Biochemist: What is the target?

Structural biologist: A HEAT repeat domain-containing protein from Corallococcus, possibly just one domain of it. The site is a largely helical surface, with nonpolar patches among mostly basic residues. Everything I say about structures and binding comes from computed predictions, not measurements.

Biochemist: Here is the target sequence: MPRNKQEYGLNHADRVAEIERKFGRDQVEPVLAQLSQVSHPTDRLLGAIVFCAREGHVEEIAGLVSLANKDPTRLLNTATVKDERG

And the starting binder, a nanobody numbered sequentially along its chain: QVQLQESGGGLVQAGGSLRLSCTASGRTSSILAMGWFRQAPGKDREFVAAISLINDRTDNAGSVKGRFTISRDNAKNTVYLQMNSLKPEDTAVYYCAAGLGFRPRDESDVDYWGQGTQVTVSS

Computed backbone of the complex, before any changes:
């Protein structure tokens, strides 16, 4: 059976470090505030949001939060495929 | 992972219309946007139109604004490009594009390409 690779399912501390790496220290608190708007948060779902946003493109987080609330399965599928493509 | 198949290309007189279709198959639930690019002989491939599969917002290149309309079938993984008031300058191979991001307006943002369909507009 194929195995899903879930590098993006980081715990909170590692997710904060990843936000800083991708968007800069000044974006950590704004991104965390947006992530708090996810209705049914899990490490996997929150990690998928941060993972799917392009490096340096913090403006994409809001749309990914909206997607996470509207269709979390689609977001997780997108994240899985992006991870598989490397 | 995702395959794109275009159809609807052909030969048409200037002033005429064509409708292109593109159907996605495979892991289609991962796609966030679809669109069209085109490449005329001797030119770089250029953006034509895109649609978000999340909220149906559309984006059109300035050169086709008002003449081309991108749409999709909500029940299918199919997008359409309605091309009206066609000009000889629209002659090109048209490529379906799909992305794992929101707007594949730049070629570098496109994750999947179709094989292309020829559109030829005669005087």
């Amino acid at each position: 059976m194929p195995r899903n690779k879930q590098e993006y399912g980081l715990n909170h501390a590692d997710r904060v470090a990843e936000i800083e790496r991708k968007f800069g220290r000044d974006q950590v608190e704004p991104v965390l505030a947006q992530l708090s708007q996810v209705s049914h948060p899990t490490d996997r779902l929150l990690g998928a949001i941060v993972f799917c946003a392009r490096e340096g493109h913090v403006e994409e987080i809001a749309g990914l939060v909206s997607l996470a609330n509207k269709d979390p399965t689609r977001l997780l599928n997108t994240a899985t495929v992006k991870d598989e493509r490397g | 992972q995702v395959q794109l198949q275009e159809s609807g290309g052909g030969l048409v007189q200037a002033g005429g219309s064509l409708r292109l279709s593109c159907t996605a198959s495979g892991r289609t639930s991962s796609i966030l946007a679809m669109g069209w690019f085109r490449q005329a002989p001797g030119k770089d491939r250029e953006f034509v139109a895109a649609i978000s599969l999340i909220n149906d917002r559309t984006d059109n290149a300035g050169s086709v604004k008002g003449r081309f309309t991108i749409s999709r079938d909500n029940a299918k993984n199919t997008v359409y490009l309605q091309m009206n008031s066609l000009k000889p300058e629209d002659t090109a191979v048209y490529y379906c594009a799909a992305g794992l991001g929101f707007r594949p307006r730049d070629e570098s943002d496109v994750d999947y390409w179709g094989q292309g369909t020829q559109v030829t507009v005669s005087s």

How do they meet?

Structural biologist: In the binder's CDR1, R27 lies against target V81 and forms a salt bridge with target E84. Binder S29, S30 and I31 hydrogen-bond to the target's R74, N77 and T78, while binder L32 and, from CDR2, I54 rest on target L67. In CDR3, L100 covers target V81 and K82, and F102 covers target G63 and L64. Binder D109 pairs with target R54, and binder D111 and Y112 engage target R85.

Biochemist: Each round changes the current lead, initially this design. What do R27N and S30G in CDR1 do?

Structural biologist: They are expected to reduce affinity. No reliable binding arrangement emerges, so new contacts are unknown. Asparagine lacks the charge that pairs with target E84, and glycine has no side chain to lay against target V81.

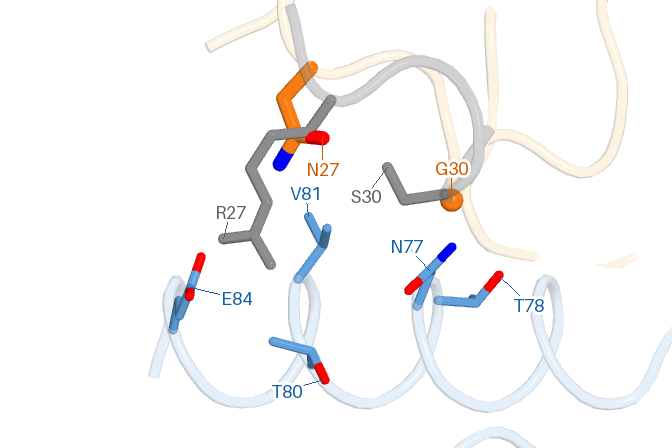
Binder changes R27N and S30G near target N77, T78, V81 and E84, with old side chains gray, new ones orange and target residues blue. In every panel, a dashed line is a polar contact in that particular model; only those that persist from model to model count as bonds in the text.

Biochemist: And D109I with Y112L, in CDR3?

Structural biologist: The modelled interface deteriorates sharply, and the binder's placement becomes uncertain. Isoleucine cannot replace the salt bridge to target R54, and leucine lacks the ring that lies along target R85. Either loss could matter.

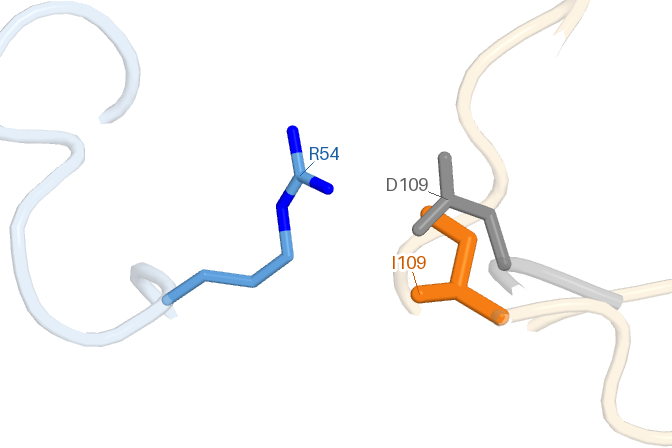
Binder change D109I, overlaid on the earlier pose, beside target R54.

Biochemist: What about I31L in CDR1 and L100I in CDR3?

Structural biologist: Affinity is expected to fall. L31 keeps the backbone hydrogen bond to target R74. I100 retains target K82 but trades V81 for T78, and binder Y112 leaves target R85 as D111 settles against it. Isoleucine, branching nearer the backbone, may fit the V81 patch less well.

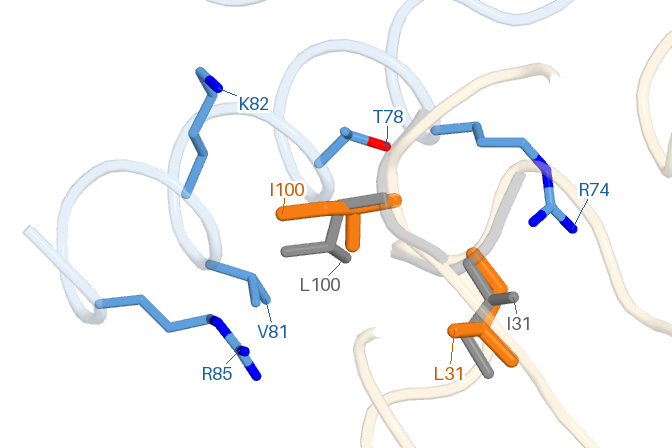
Binder changes I31L and L100I with target R74, T78, V81 and K82.

Biochemist: How do S30H and F102Y fare?

Structural biologist: The modelled interface deteriorates. H30 preserves serine's contacts, but Y102 moves from target G63 and L64 to E60, perhaps because its hydroxyl suits that nonpolar patch poorly. Binder T28 gains a backbone hydrogen bond to target R74, yet R27 loses target V81 and E84, and D111 loses its backbone bond to target R85.

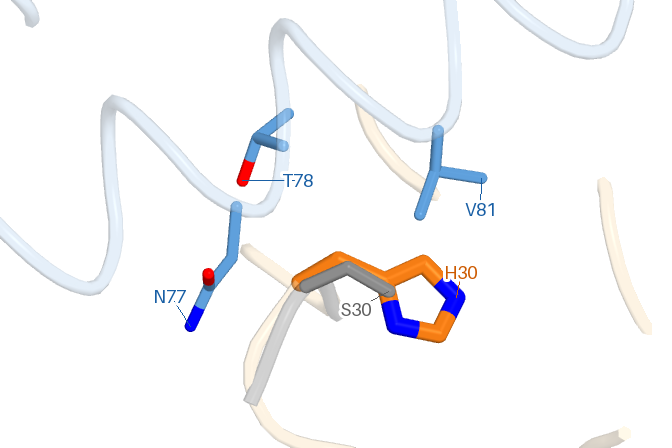
Binder change S30H with target N77, T78 and V81.

Biochemist: Next, R27T with L100M?

Structural biologist: That pair is expected to reduce affinity, and it yields no dependable pose. Threonine cannot form a salt bridge with target E84, and flexible methionine may cover target V81 and K82 less snugly than leucine.

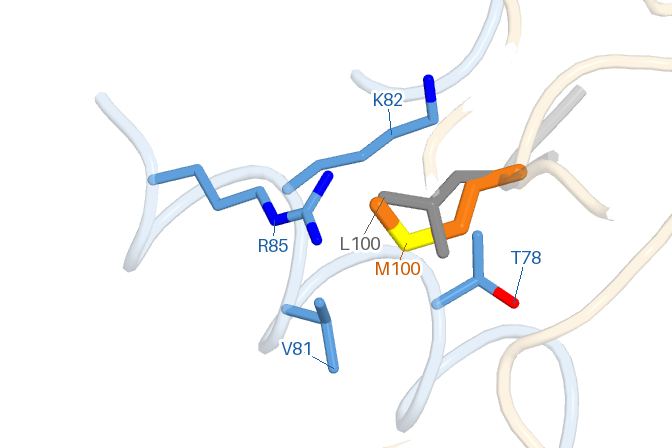
Binder change L100M with target T78, V81, K82 and R85.

Biochemist: Suppose R27N is combined with S30H.

Structural biologist: The modelled interface deteriorates. N27 makes no lasting contact, giving up target V81 and E84. H30 again keeps serine's contacts and T28 bonds to target R74, but binder D111's backbone bond and Y112's contact with target R85 disappear. Both ends of the interface seem to loosen.

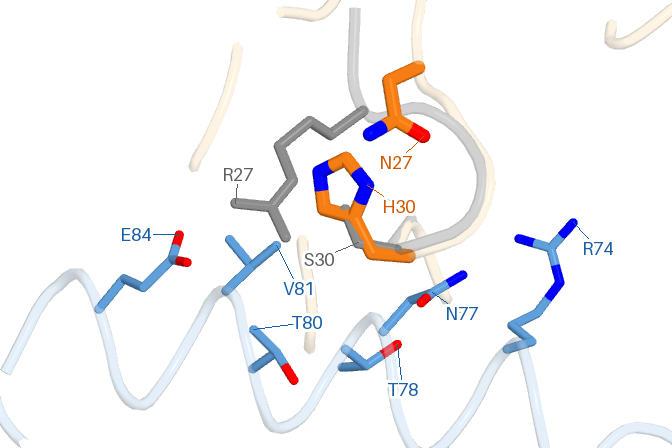
Binder changes R27N and S30H with target N77, T78, V81 and E84.

Biochemist: What happens with S29L and L32F, both in CDR1?

Structural biologist: They are expected to reduce affinity greatly, leaving no trustworthy model of the complex. Leucine's side chain cannot hydrogen-bond to target N77, and phenylalanine may be too bulky for the space among target L67, R74 and T78.

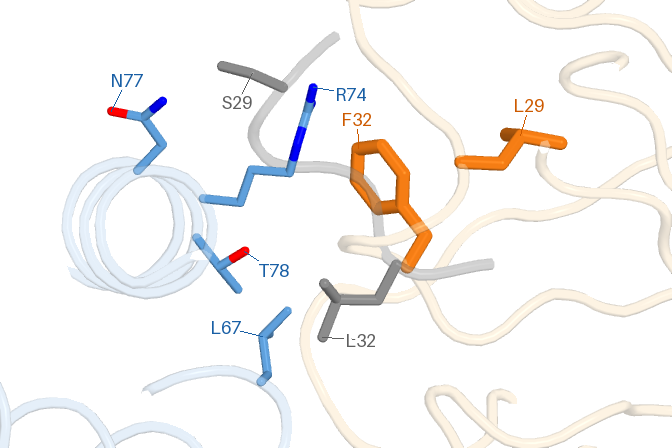
Binder changes S29L and L32F with target L67, R74, N77 and T78.

Biochemist: And S29N with S30L?

Structural biologist: Here the modelled interface deteriorates badly, with no settled pose. The serines hydrogen-bond to target R74, N77 and T78, and their replacements may disturb that arrangement. Size alone is a doubtful explanation, since histidine at binder position 30 keeps its contacts.

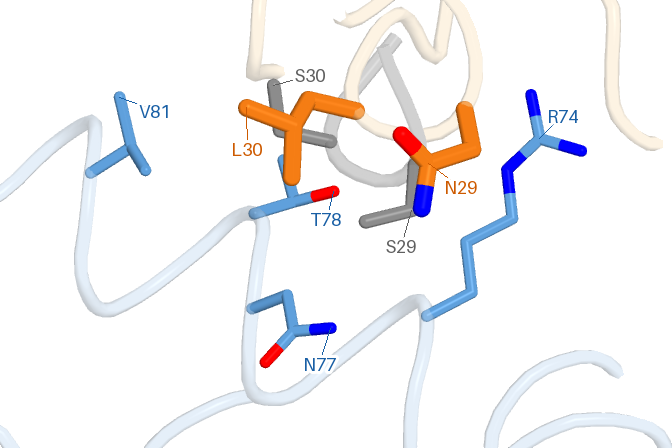
Binder changes S29N and S30L with target R74, N77, T78 and V81.

Biochemist: Staying in CDR1, what about T28V with I31L?

Structural biologist: The modelled interface improves, making this the current lead. V28 only grazes target R74, as threonine does, and L31 keeps its backbone bond there. Binder S29 and L32 actually lose their R74 contacts, so the contacts don't explain the gain. Since I31L also appears in round three, L100I looks the likelier culprit there.

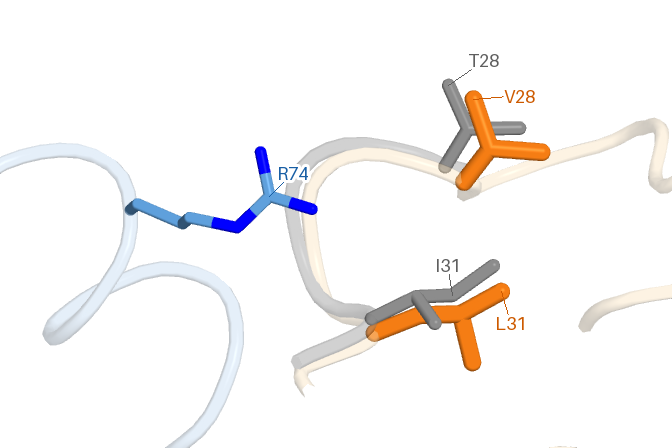
Binder changes T28V and I31L beside target R74.

Biochemist: What follows from S29D in CDR1 and G99S in CDR3?

Structural biologist: They are expected to enhance affinity, and both carry forward. D29 keeps the hydrogen bond to target N77 and now nestles against it, while binder L32 regains target R74. Aspartate is a good hydrogen-bond acceptor and may suit this basic neighborhood. Position 99 stays off the target, though serine could help by stiffening the loop.

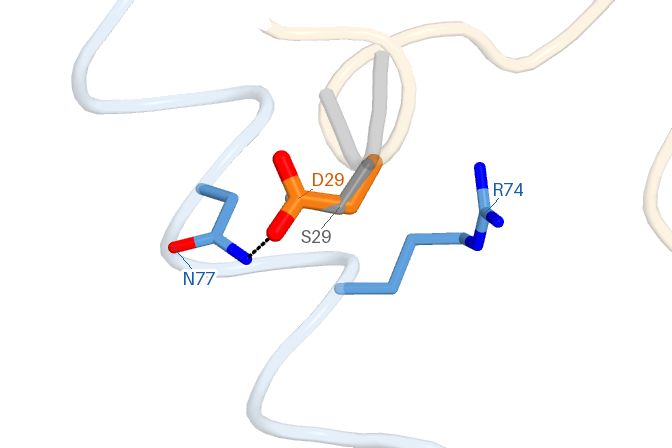
Binder change S29D with target R74 and N77.

Biochemist: Then S52N in CDR2 with G101R in CDR3?

Structural biologist: Again the modelled interface improves, and both join the current lead. Neither residue at position 52 holds a contact. R101 reaches target R54, which glycine does not, and binder V28 gains a backbone bond to target R74. Neighboring positive charges would normally repel, but arginines can stack, so the added contact may outweigh that cost.

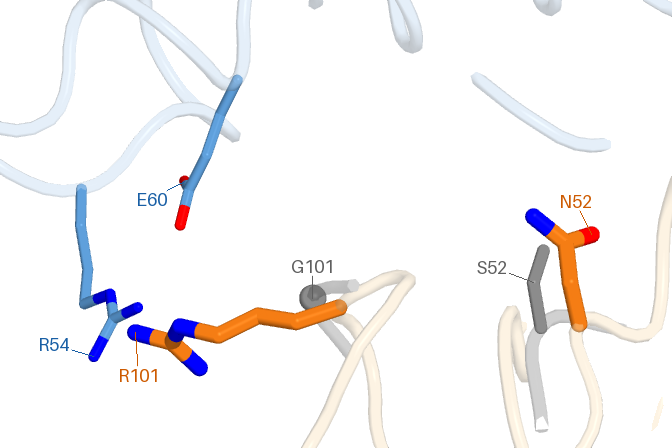
Binder changes S52N and G101R, with target R54 and E60.

Biochemist: How do L32V and R101I compare with that?

Structural biologist: Expected affinity is about the same, so the current lead stays. I101 still touches target R54, without the like charge, while the shorter V32 only brushes target L67 and T78, where leucine sits firmly. A gain and a loss may cancel, or neither may matter much.

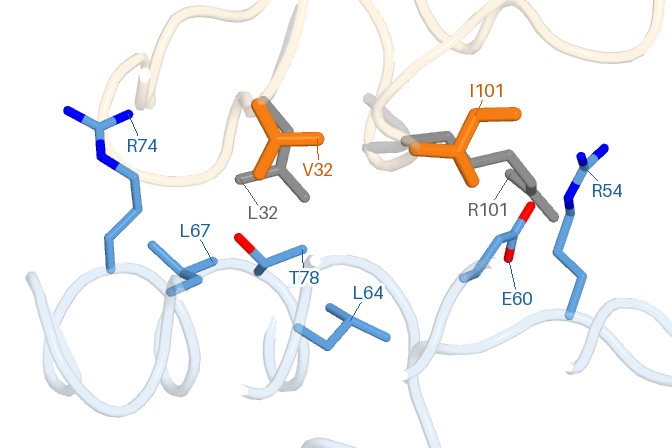
Binder changes L32V and R101I with target R54, L67 and T78.

Biochemist: What about R27T with D111E?

Structural biologist: A reduction in affinity is expected. T27 lets go of target V81 and E84. The longer E111 keeps the salt bridge to target R85 but not the backbone hydrogen bond. Binder L32 also loses target L67, and R101 approaches another positive charge, target K82.

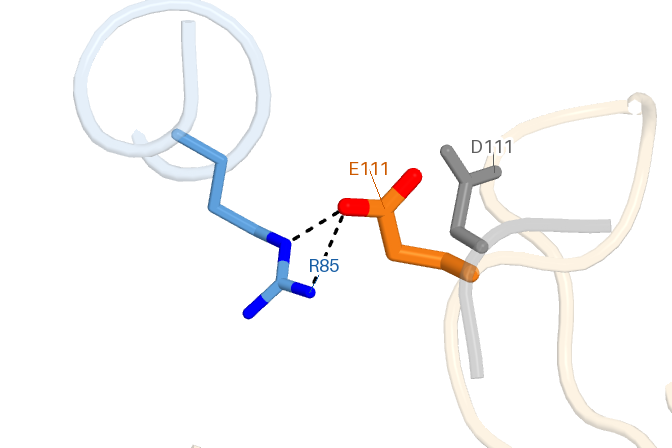
Binder change D111E beside target R85.

Biochemist: And F102L with P104I, in CDR3?

Structural biologist: These are expected to enhance affinity, and the current lead takes both. F102 in the previous lead touches target G63, L64 and L67, whereas L102 keeps just G63 and L64. Position 104 has no stable contact either way. A neater fit or altered loop shape is possible, but the contacts don't show why.

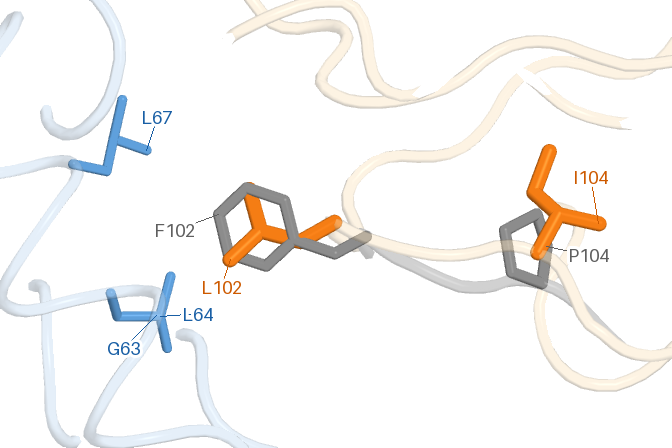
Binder changes F102L and P104I, with target G63, L64 and L67.

Biochemist: Further along that loop, R105G and E107T?

Structural biologist: The modelled interface is essentially unchanged, and neither is kept. These positions make no persistent contact with the target before or after, which probably explains why their charges seem dispensable.

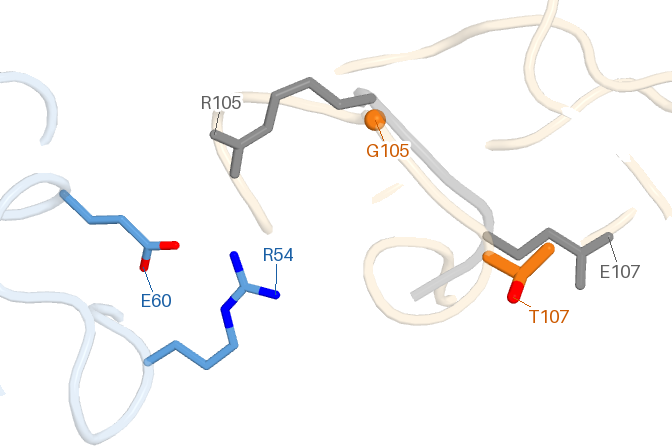
Binder changes R105G and E107T, with target R54 and E60.

Biochemist: What do V28L and L100H do?

Structural biologist: Expected affinity drops steeply, and the binder finds no convincing position. In the current lead, V28 bonds through its backbone to target R74, and L100 lies across target T78, V81 and K82. A rigid, polar histidine may be a poor substitute on those carbon-rich surfaces.

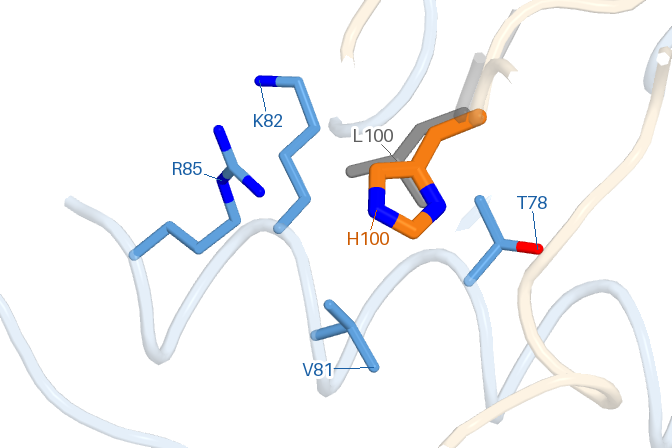
Binder change L100H with target T78, V81, K82 and R85.

Biochemist: And V28L alongside R27Y?

Structural biologist: The modelled interface deteriorates. Y27 keeps target V81 and hydrogen-bonds to N77, but gives up the E84 salt bridge. Binder D29 loses N77, perhaps displaced, although S30 gains contact there, and R101 nears target K82. L28 retains the backbone bond to target R74, which hints that L100H causes more of the previous round's trouble.

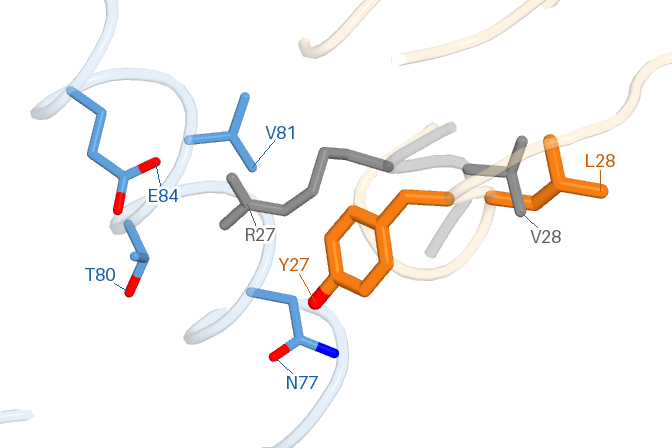
Binder changes R27Y and V28L with target N77, V81 and E84.

Biochemist: How about S30A in CDR1 with N55S in CDR2?

Structural biologist: Little difference in affinity is expected, so the current lead stands. A30 keeps target V81 and the backbone bond to T78, and also touches N77, suggesting serine's hydroxyl is unnecessary. Either residue at position 55 merely skims target K70.

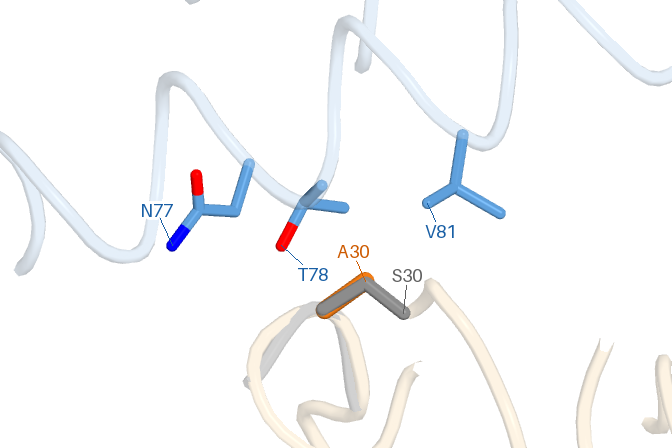
Binder change S30A with target N77, T78 and V81.

Biochemist: What happens with L32K and L102F?

Structural biologist: The modelled interface deteriorates severely, and no credible pose remains. Lysine would put a positive charge where leucine fits among target L67, R74 and T78. Phenylalanine at binder position 102 sits on target G63 and L64 in earlier leads, so I suspect the lysine, though it is not tested alone.

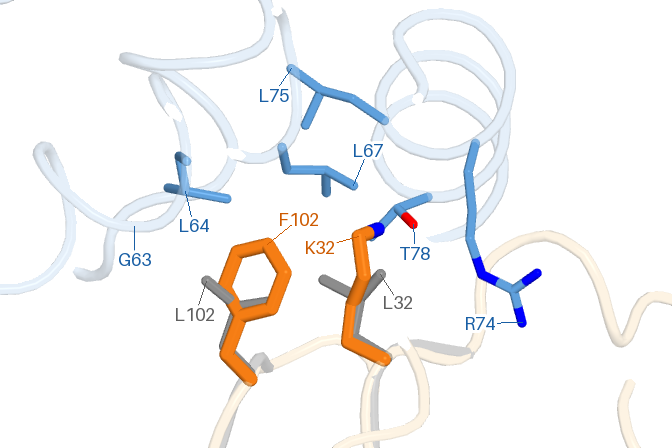
Binder changes L32K and L102F, overlaid on the earlier pose, with target G63, L64, L67, R74 and T78.

Biochemist: Which design comes out best overall?

Structural biologist: The one from round fourteen, carrying T28V, S29D, I31L, S52N, G99S, G101R, F102L and P104I. It is expected to enhance affinity greatly over the start, and its interface is confidently predicted.

Its sequence is: QVQLQESGGGLVQAGGSLRLSCTASGRVDSLLAMGWFRQAPGKDREFVAAINLINDRTDNAGSVKGRFTISRDNAKNTVYLQMNSLKPEDTAVYYCAASLRLRIRDESDVDYWGQGTQVTVSS

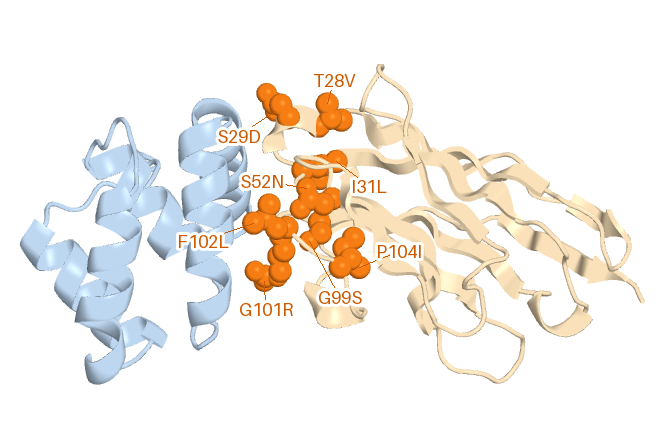
The final complex, with the target pale blue, the binder pale orange and side chains that differ from the start as orange spheres.

Biochemist: So what does this target want from a binder?

Structural biologist: Changes come in pairs, so individual preferences are inferences. The predictions favor salt bridges from binder R27 to target E84, D109 to target R54, and D111 to target R85, with binder Y112 alongside. They favor leucine at binder positions 32, 100 and 102, covering the target's L67, V81 and G63–L64 patches respectively, while binder I54 meets target L67 and K70.

In CDR1, they favor backbone hydrogen bonds from V28 and L31 to target R74, an aspartate at 29 facing target N77, and serine or alanine at 30 against target T78 and V81. Binder position 101 appears to accept arginine or isoleucine against target R54, and 55, 105 and 107 look tolerant.

The predictions argue against replacing binder R27 or L100, removing D109 and Y112 together, putting leucine at 29 or 30, or placing an aromatic ring or positive charge at 32.